# A nanobody against a putative pterin-4-alpha-carbinolamine dehydratase

The target was a putative pterin-4-alpha-carbinolamine dehydratase from Pseudomonadota.

Target sequence: MIHKLTSEERATQIAALHGWQAATGRDAIQRQFKFADFNEAFGFMTRVAIKAQEMDHHPEWFNVYDKVEITLSTHEANGVTERDIRLAAFIDSITA

Starting nanobody, numbered sequentially rather than by an antibody scheme: QVQLVESGGGLVQAGGSLRLSCAASGSISRLNAMGWYRQAPGKQRELVATINIRGDTYYADSVKGRFTISRDNAKNTVYLQMNSLKPEDTAVYYCRHVQFYGAEMSDYWGQGTQVTVSS

The predicted pose of the binder on its target:
């Protein structure tokens, strides 16, 4: 079941999340994170990776030292789907 | 589960104001958004406004500048202040609550409250 979210679905579902913004120039959502150090950043990425593999839905992400940027989109739908929202919600649940 | 109770609808003359309320009760997640939708006779339900627990808002273009959504987190209640009302705002207004526990979404709707704007 793979369809792009409608504008209504985005406005509702993304609103329930924390800190996710529409990416410029593509149908994707992004959030940036900063941690105390690399160990915290990598530990966070490890928790996300385990969940991503469980969901069979993986982020596009970038890490430099204590910073992580996560971009979520579904390639086969060419946009944001429920899969992206579910992973974003998980990420929000493990970040305070 | 979450239960929603709307109130505040009614009949008002064009140019007037109404304030809708929606109280949520039950198991409320910290990852939630509440909002208002409306459905006029013969039309599809459309999004009016949303607000999350942090106070971030979204408005449909048709109501920007006239409607204001707010929430009282202590009471789990969302409000829609509707000013400068027009006949085209006539509709049944529904409260919606969307929340996440982990990756899982839950979606709840109120019973609806009628707003009628006379010319």
């Amino acid at each position: 079941m793979i369809h792009k979210l409608t504008s209504e679905e985005r406005a509702t579902q993304i609103a329930a999340l924390h800190g996710w913004q529409a990416a410029t120039g593509r149908d994707a959502i992004q959030r940036q994170f900063k941690f105390a150090d690399f160990n915290e950043a990598f530990g966070f990425m490890t928790r996300v990776a385990i969940k991503a593999q469980e969901m069979d839905h993986h982020p596009e992400w970038f890490n430099v030292y204590d910073k992580v940027e996560i971009t979520l989109s579904t390639h086969e739908a060419n946009g944001v789907t429920e899969r992206d929202i579910r992973l974003a919600a998980f990420i929000d649940s493990i970040t305070a | 589960q979450v239960q929603l109770v709307e109130s505040g609808g009614g009949l008002v003359q064009a140019g007037g104001s109404l304030r809708l309320s929606c109280a949520a009760s039950g198991s409320i997640s910290r990852l939630n958004a509440m909002g208002w939708y409306r459905q006029a006779p013969g039309k599809q339900r459309e999004l009016v406004a949303t607000i999350n627990i942090r106070g971030d808002t979204y408005y449909a273009d048709s109501v920007k500048g006239r409607f204001t959504i707010s929430r009282d987190n202590a009471k789990n209640t969302v409000y829609l202040q509707m000013n400068s009302l027009k006949p085209e705002d006539t509709a049944v207004y529904y409260c919606r609550h969307v929340q996440f526990y982990g990756a899982e979404m839950s979606d709840y709707w109120g019973q609806g409250t009628q707003v009628t704007v006379s010319s």

All structures and binding effects described here were computed, not measured in a laboratory.

## The CDR2 and CDR3 loops

The first variant was p.Tyr58Ile/p.Ala103Tyr. In the starting nanobody, Tyr58 of CDR2 rested on target Ala11, and Ala103 of CDR3 on target Arg86. The change was predicted to hurt badly. No reliable bound structure emerged. Tyrosine may have been too large for position 103, but either mutation could have been responsible. The starting design remained the parent sequence, the best so far and the basis for the next variant.

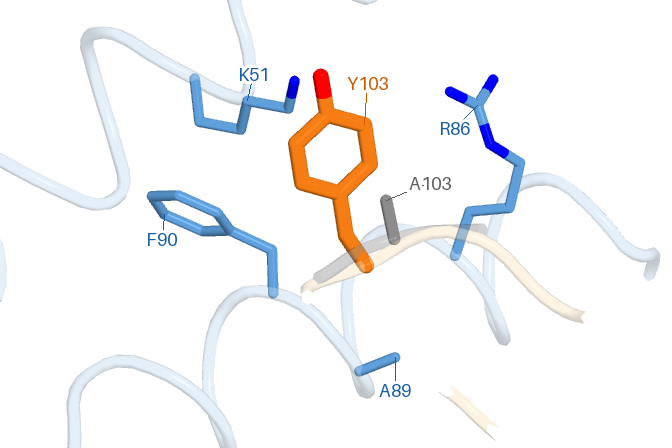
The p.Ala103Tyr mutation near target Arg86, Ala89 and Phe90, with the old side chain gray, the new one orange and target residues blue. Throughout, dashed lines are the polar contacts of just the one model drawn; the discussion ignores those that don't recur across predictions.

In p.Arg96Leu/p.Gly102Ser, both mutations lay in CDR3. Arg96 had formed a salt bridge with target Glu8 and both hydrogen-bonded to and packed against target Thr12, while Gly102 only grazed target Ala89, Phe90 and Ser93. Of the two sequences, the parent was the better predicted binder. The variant could not be placed with confidence. Leucine cannot supply arginine's polar bonds, though the serine may also have mattered.

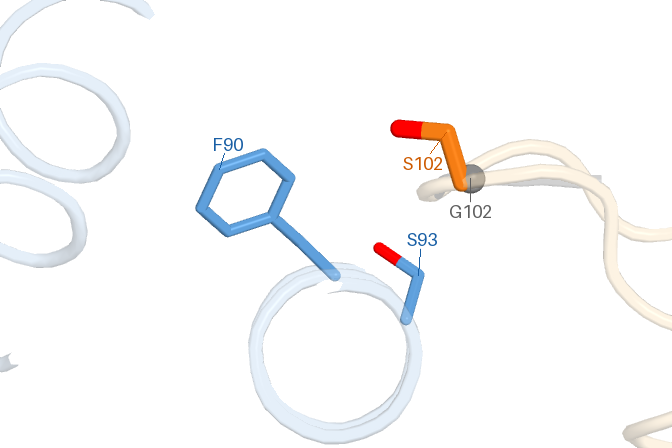
The p.Gly102Ser mutation beside target Phe90 and Ser93.

The variant p.Arg54Asp/p.Arg96Pro replaced that same arginine and another in CDR2. Arg54 had hydrogen-bonded to the target's Leu17 backbone and to His18, against which it also packed. Predicted binding suffered greatly, and the binding mode was uncertain. Aspartate is short and lacks arginine's hydrogen-bond donors, while proline can distort a strand, so both were plausible causes.

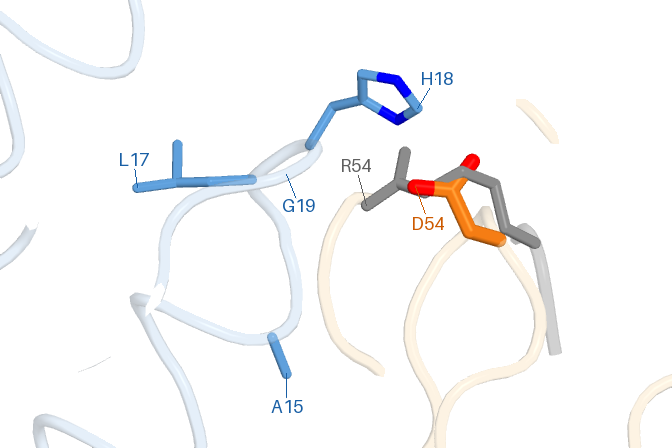
The p.Arg54Asp mutation, laid onto the earlier design's pose, near target Ala15, Leu17 and His18.

## CDR2 and the neighboring loops

The mutation p.Thr50Asn altered a CDR2 residue that had only brushed target Ala11, Thr12 and Ala15. Modelled binding came out stronger than for the parent sequence. Asn50 hydrogen-bonded to the target's Ala11 backbone and packed against Thr12. Nearby, binder Leu47 gained a backbone hydrogen bond to target Glu8 and contact with Thr12, and binder Asn52 settled against target Ala15. The longer amide side chain probably bridged a small gap to the helix. This variant became the parent sequence.

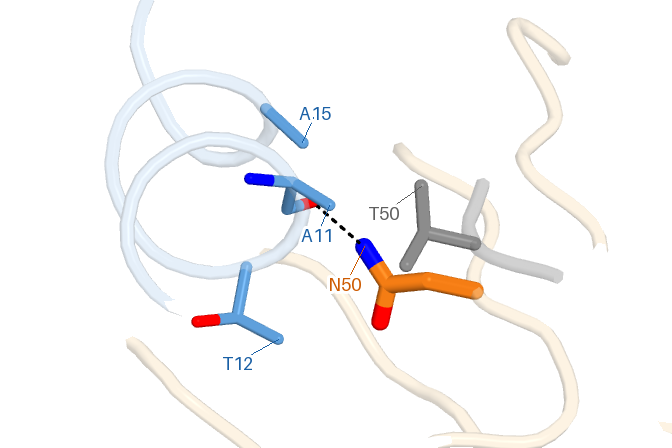
The p.Thr50Asn mutation facing target Ala11, Thr12 and Ala15.

Next came p.Asn52Trp/p.Ala103Val. Asn52 had packed against target Ala15 and hydrogen-bonded to its backbone, and Ala103 still lay on target Arg86. The change appeared very harmful in the prediction, which offered no dependable complex. Both replacements added bulk where the partners already touched, so crowding was a reasonable suspect.

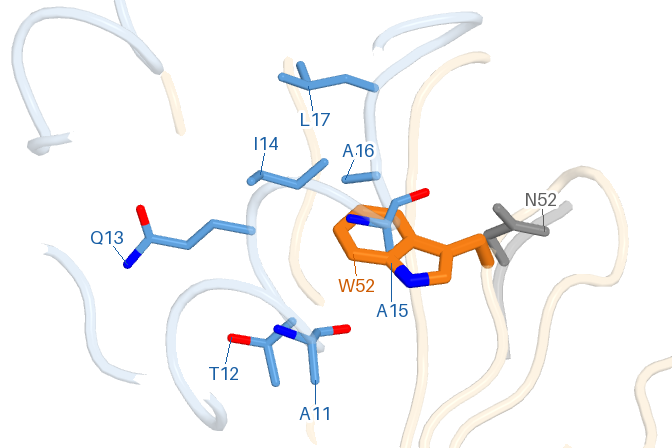
The p.Asn52Trp mutation, laid onto the earlier design's pose, near target Thr12, Ala15 and Ala16.

In p.Asn32Arg/p.Tyr58Phe, Asn32 of CDR1 had made only glancing contact with target Ala15 and Ala16, while Tyr58 had rested on target Ala11. The parent sequence was expected to bind better than this variant. Arg32 hardly reached target Ala16, and Phe58 held no consistent contact. Binder Arg96 gained a salt bridge to target Glu9, among other additions, but binder Arg30 and Leu31 lost their hold on target Asp92. The gains apparently did not offset the losses.

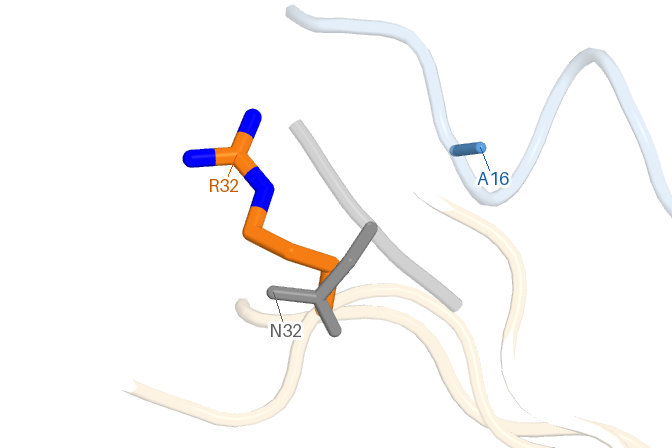
The p.Asn32Arg mutation near target Ala16.

The mutation p.Arg54Ile on its own replaced the arginine bonded to target Leu17 and His18. Computed binding suffered severely. Ile54 still packed against target His18, but both hydrogen bonds were gone. This suggested that nonpolar contact alone was a poor substitute at this target loop.

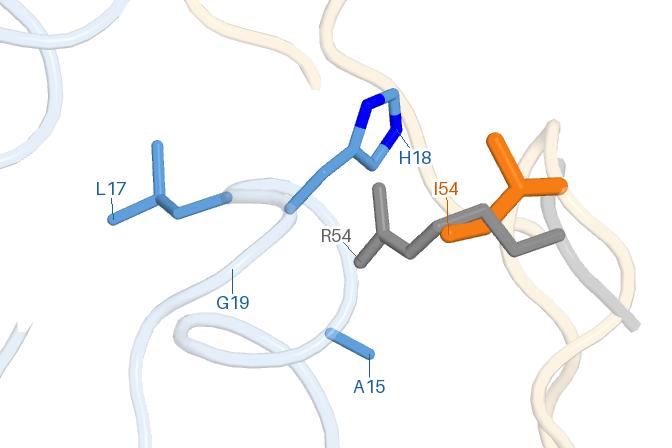
The p.Arg54Ile mutation beside target Leu17 and His18.

The variant p.Arg54Phe/p.Ala103Asp changed the same loop-binding arginine along with the alanine on target Arg86. Predicted binding came out far weaker than for the parent sequence, with no trustworthy pose. An aspartate near an arginine looks attractive on paper, but any benefit may have been swamped by the loss of the binder's Arg54 hydrogen bonds.

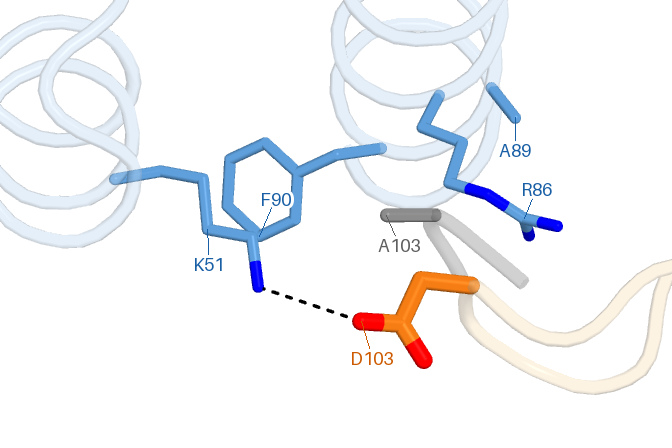
The p.Ala103Asp mutation near target Lys51, Arg86 and Phe90.

In p.Leu31Gln/p.Asn50Arg, Leu31 of CDR1 had leaned on target Asp92, and Asn50 had engaged target Ala11 and Thr12. The change seemed to help in the model. Gln31 hydrogen-bonded to the target's Ala89 backbone, while Arg50 lay along target Ala11, Thr12 and Ala15 and hydrogen-bonded to Thr12. Binder Arg30 and Leu47 lost their hydrogen bonds, and Tyr37 its packing. Glutamine may have suited the polar surroundings, and arginine's long stem covered more helix, but their contributions could not be separated. Both were carried forward in the new parent sequence.

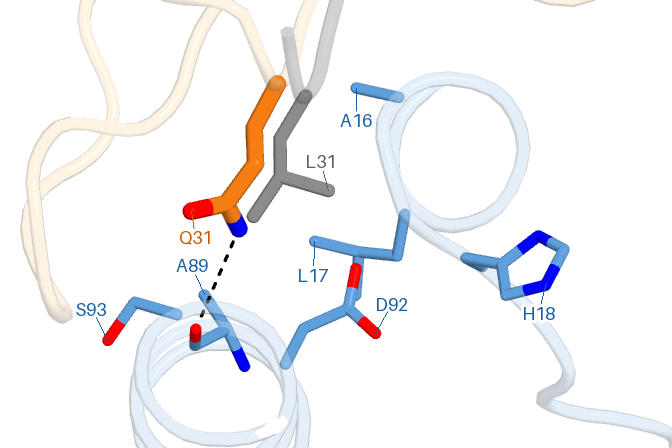
The p.Leu31Gln mutation near target Ala89, Asp92 and Ser93.

The variant p.Arg50Trp/p.Ala103Leu replaced the new arginine on target Ala11, Thr12 and Ala15, together with the alanine on target Arg86. The parent sequence was by far the better predicted binder. The variant found no convincing placement, perhaps because a rigid indole or a larger residue at 103 held the surfaces apart.

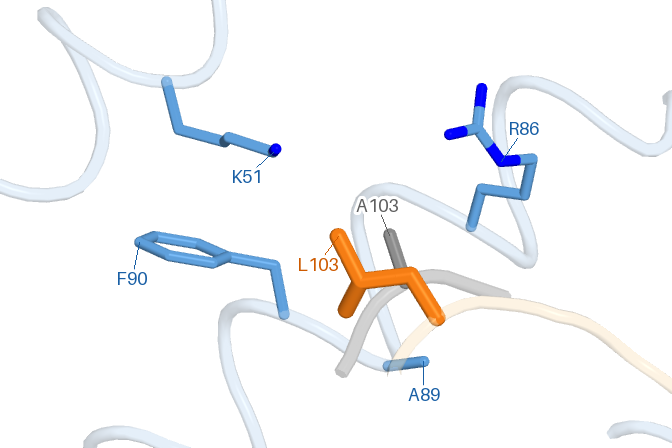
The p.Ala103Leu mutation near target Arg86, Ala89 and Phe90.

## CDR3 and the target helices

The mutation p.Gly102Phe replaced the glycine that skimmed target Ala89, Phe90 and Ser93. Modelled binding suffered heavily, and no clear arrangement emerged. Sparse contact does not guarantee spare room: the ring may not have fitted, or the loop may have needed glycine's backbone freedom.

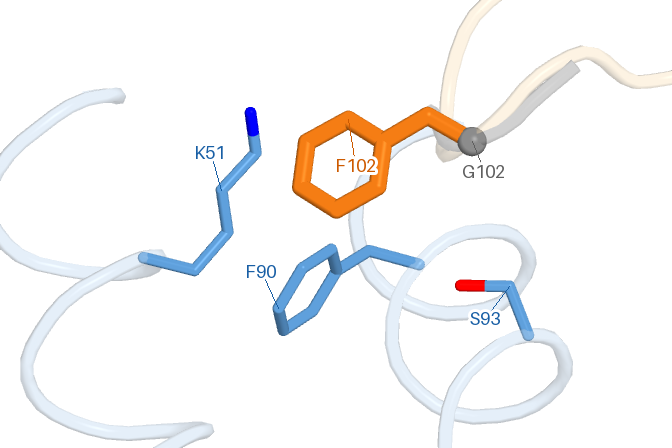
The p.Gly102Phe mutation, laid onto the earlier design's pose, near target Lys51, Phe90 and Ser93.

With p.Phe100Trp, the residue changed was one that had nestled among target Gln13, Ala16, Leu17, Ile85 and Ala89. Binding was computed to be much weaker than for the parent sequence. The complex could not be modelled reliably. This largely hydrophobic pocket probably fitted a phenyl ring too closely to accept an indole.

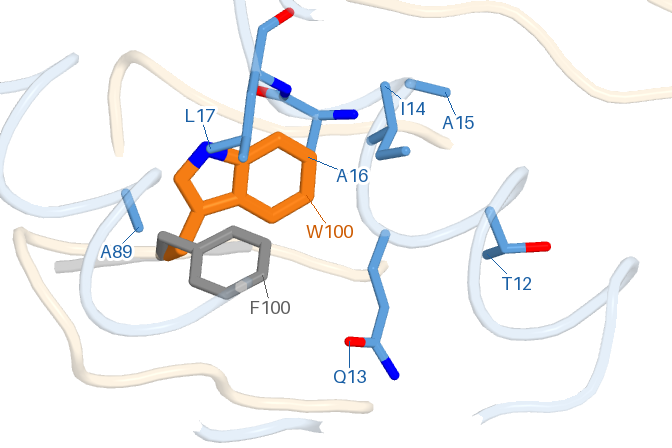
The p.Phe100Trp mutation, laid onto the earlier design's pose, near target Ala16, Leu17 and Ala89.

In p.Asn32Lys/p.Arg96Asn, both original residues had been marginal contacts, Asn32 with target Ala15 and Ala16, and Arg96, in this parent, with target Thr12. The change was predicted to do serious harm. There was no credible pose, and the slight contacts given up did not explain so large an effect.

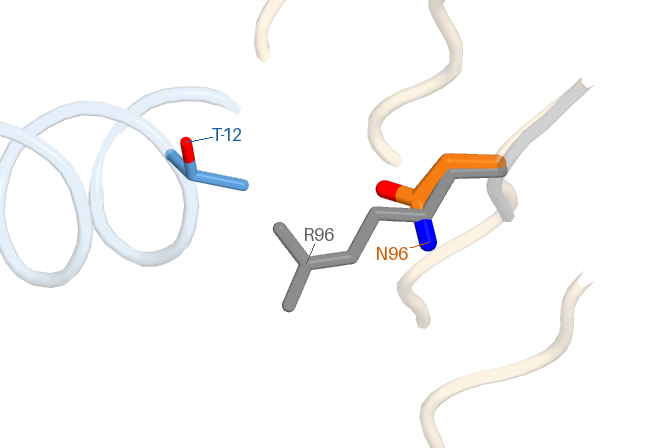
The p.Arg96Asn mutation, laid onto the earlier design's pose, near target Thr12.

The variant p.Arg50Lys/p.Phe100Leu made conservative substitutions for the arginine bonded to target Thr12 and the phenylalanine in the hydrophobic pocket. The prediction strongly favored the parent sequence over the variant, whose position remained unresolved. Leucine may have underfilled the pocket, and lysine keeps arginine's charge without its hydrogen-bonding geometry.

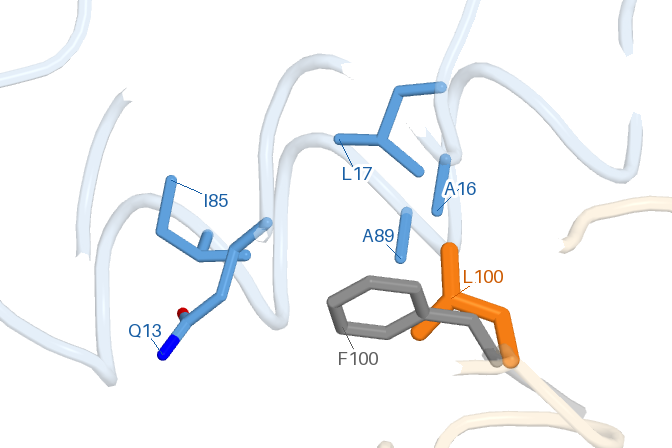
The p.Phe100Leu mutation, laid onto the earlier design's pose, among target Ala16, Leu17, Ile85 and Ala89.

## The surfaces around target Thr12, His18 and Arg86

In p.Arg50Leu/p.Arg54Trp, Arg50 had covered target Ala11, Thr12 and Ala15, and Arg54 had bonded to target Leu17 and His18. Predicted binding was essentially unaffected. Leu50 packed against target Thr12 and Ala15, and Trp54 against His18. The arginines' hydrogen bonds vanished and binder Phe100 lost some packing, but binder Tyr37, Leu47 and Asp56 gained hydrogen bonds to target Thr12, Glu8 and His18, respectively. These and tryptophan's broad face may have compensated, so Arg54 was not indispensable in every setting. The parent sequence was kept.

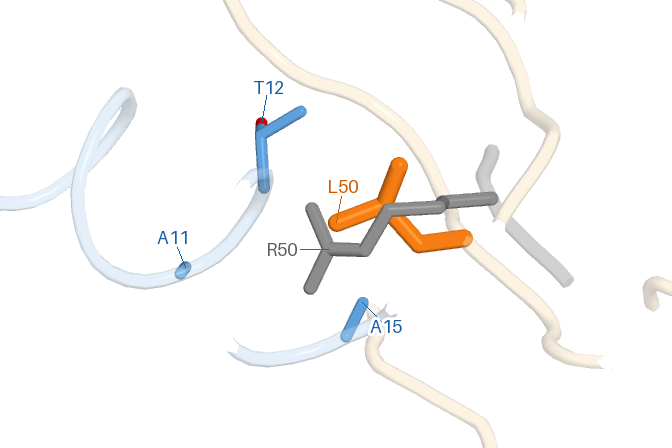
The p.Arg50Leu mutation facing target Ala11, Thr12 and Ala15.

The mutation p.Arg50Ser shortened the side chain spanning target Ala11, Thr12 and Ala15. Expected binding came out far weaker than for the parent sequence. Ser50 scarcely reached target Thr12, and binder Phe100 lost contact with target Gln13, although binder Gln31 and Leu47 gained hydrogen bonds. Serine probably left too much of the helix uncovered.

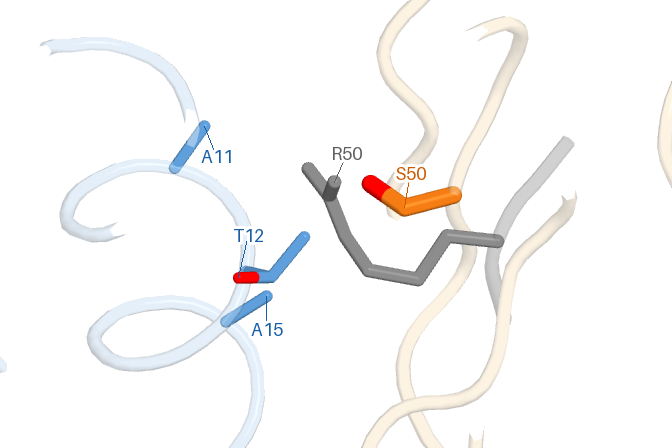
The p.Arg50Ser mutation facing target Ala11, Thr12 and Ala15.

The mutation p.Glu104Tyr replaced the CDR3 glutamate that had formed a salt bridge with target Arg86. The change seemed to hurt greatly in the model, leaving no well-defined complex. Losing the complementary charge was a likely cause, possibly compounded by the ring's bulk.

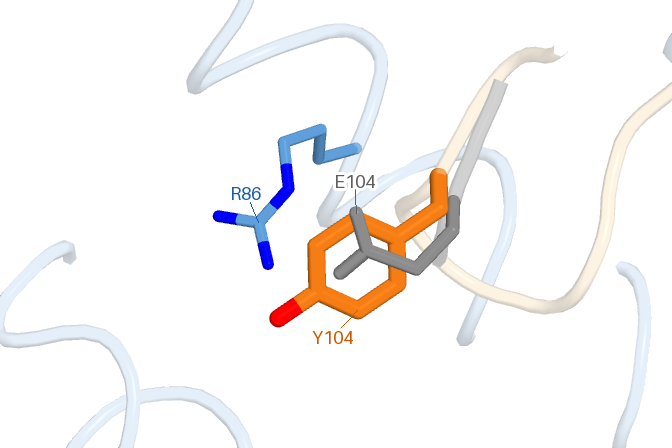
The p.Glu104Tyr mutation, laid onto the earlier design's pose, near target Arg86.

In p.Arg50Thr/p.Gln99Glu, Arg50 had lain on target Ala11, Thr12 and Ala15, while Gln99 of CDR3 had no lasting target contact. Of the two sequences, the variant was the better predicted binder. Thr50 packed against target Ala11 and Thr12, its extra methyl group perhaps supplying what serine lacked. In the binder framework, Tyr37 gained hydrogen bonds to the target's Glu8 backbone and Thr12, and Leu47 a backbone bond to Glu8. Glu99 made no steady contact, so any effect it had was presumably indirect. Neither mutation could take sole credit, and both entered the parent sequence.

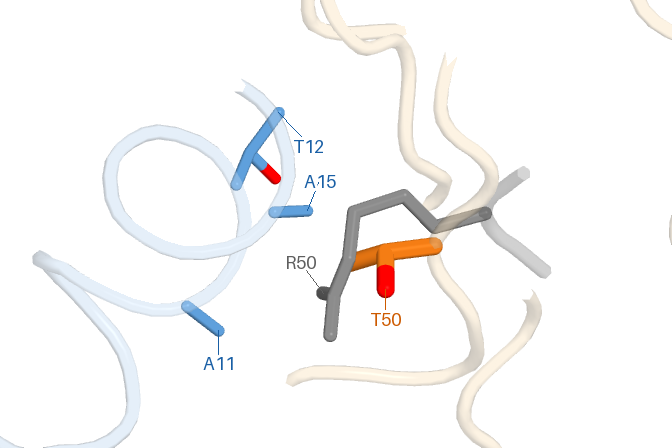
The p.Arg50Thr mutation facing target Ala11, Thr12 and Ala15.

The mutation p.Phe100Lys replaced the ring seated among target Ala16, Leu17, Ile85 and Ala89. Computed binding suffered sharply, and no pose could be trusted. Burying a charge among these nonpolar side chains would probably have been costly, so the mutation was discarded.

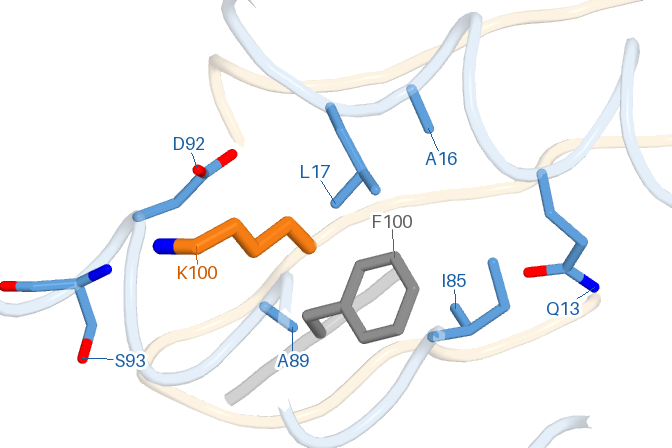
The p.Phe100Lys mutation among target Ala16, Leu17, Ile85 and Ala89.

## What the target favored

The best design was the p.Arg50Thr/p.Gln99Glu variant, predicted to bind far better than the starting nanobody, with a confidently modelled interface. Because position 50 had returned to threonine, it differed from the start only by p.Leu31Gln/p.Gln99Glu. Neither residue made a steady target contact in its complex, so direct contacts did not explain the overall gain.

Best design: QVQLVESGGGLVQAGGSLRLSCAASGSISRQNAMGWYRQAPGKQRELVATINIRGDTYYADSVKGRFTISRDNAKNTVYLQMNSLKPEDTAVYYCRHVEFYGAEMSDYWGQGTQVTVSS

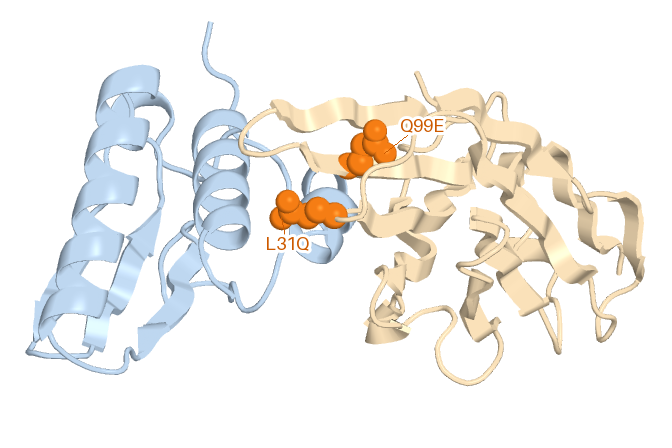
The whole final complex, with the target pale blue, the binder pale orange and side chains that differ from the start as orange spheres.

The predictions favored phenylalanine at binder position 100, filling the pocket of target Ala16, Leu17, Ile85 and Ala89, and disfavored both a larger ring and a charge there. At binder position 54 they favored arginine bonded to target Leu17 and His18, with tryptophan tolerated alongside Leu50.

Along the target helix bearing Glu8 to Ala16, the favored design kept Tyr37, Leu47, Asn52 and Arg96 as hydrogen-bond partners. Binder position 50 needed enough side chain to reach target Ala11 and Thr12. Asparagine, arginine, leucine and threonine each served in some setting, whereas serine appeared too small.

Near target Arg86, the predictions favored binder Gly102, Ala103 and Glu104, although the glutamate's salt bridge was not evident in the best design. They argued against aromatic side chains at 102 and 104. Every variant that enlarged Ala103 or replaced Arg96 also fared worse, but each carried a second mutation, so those warnings were less certain.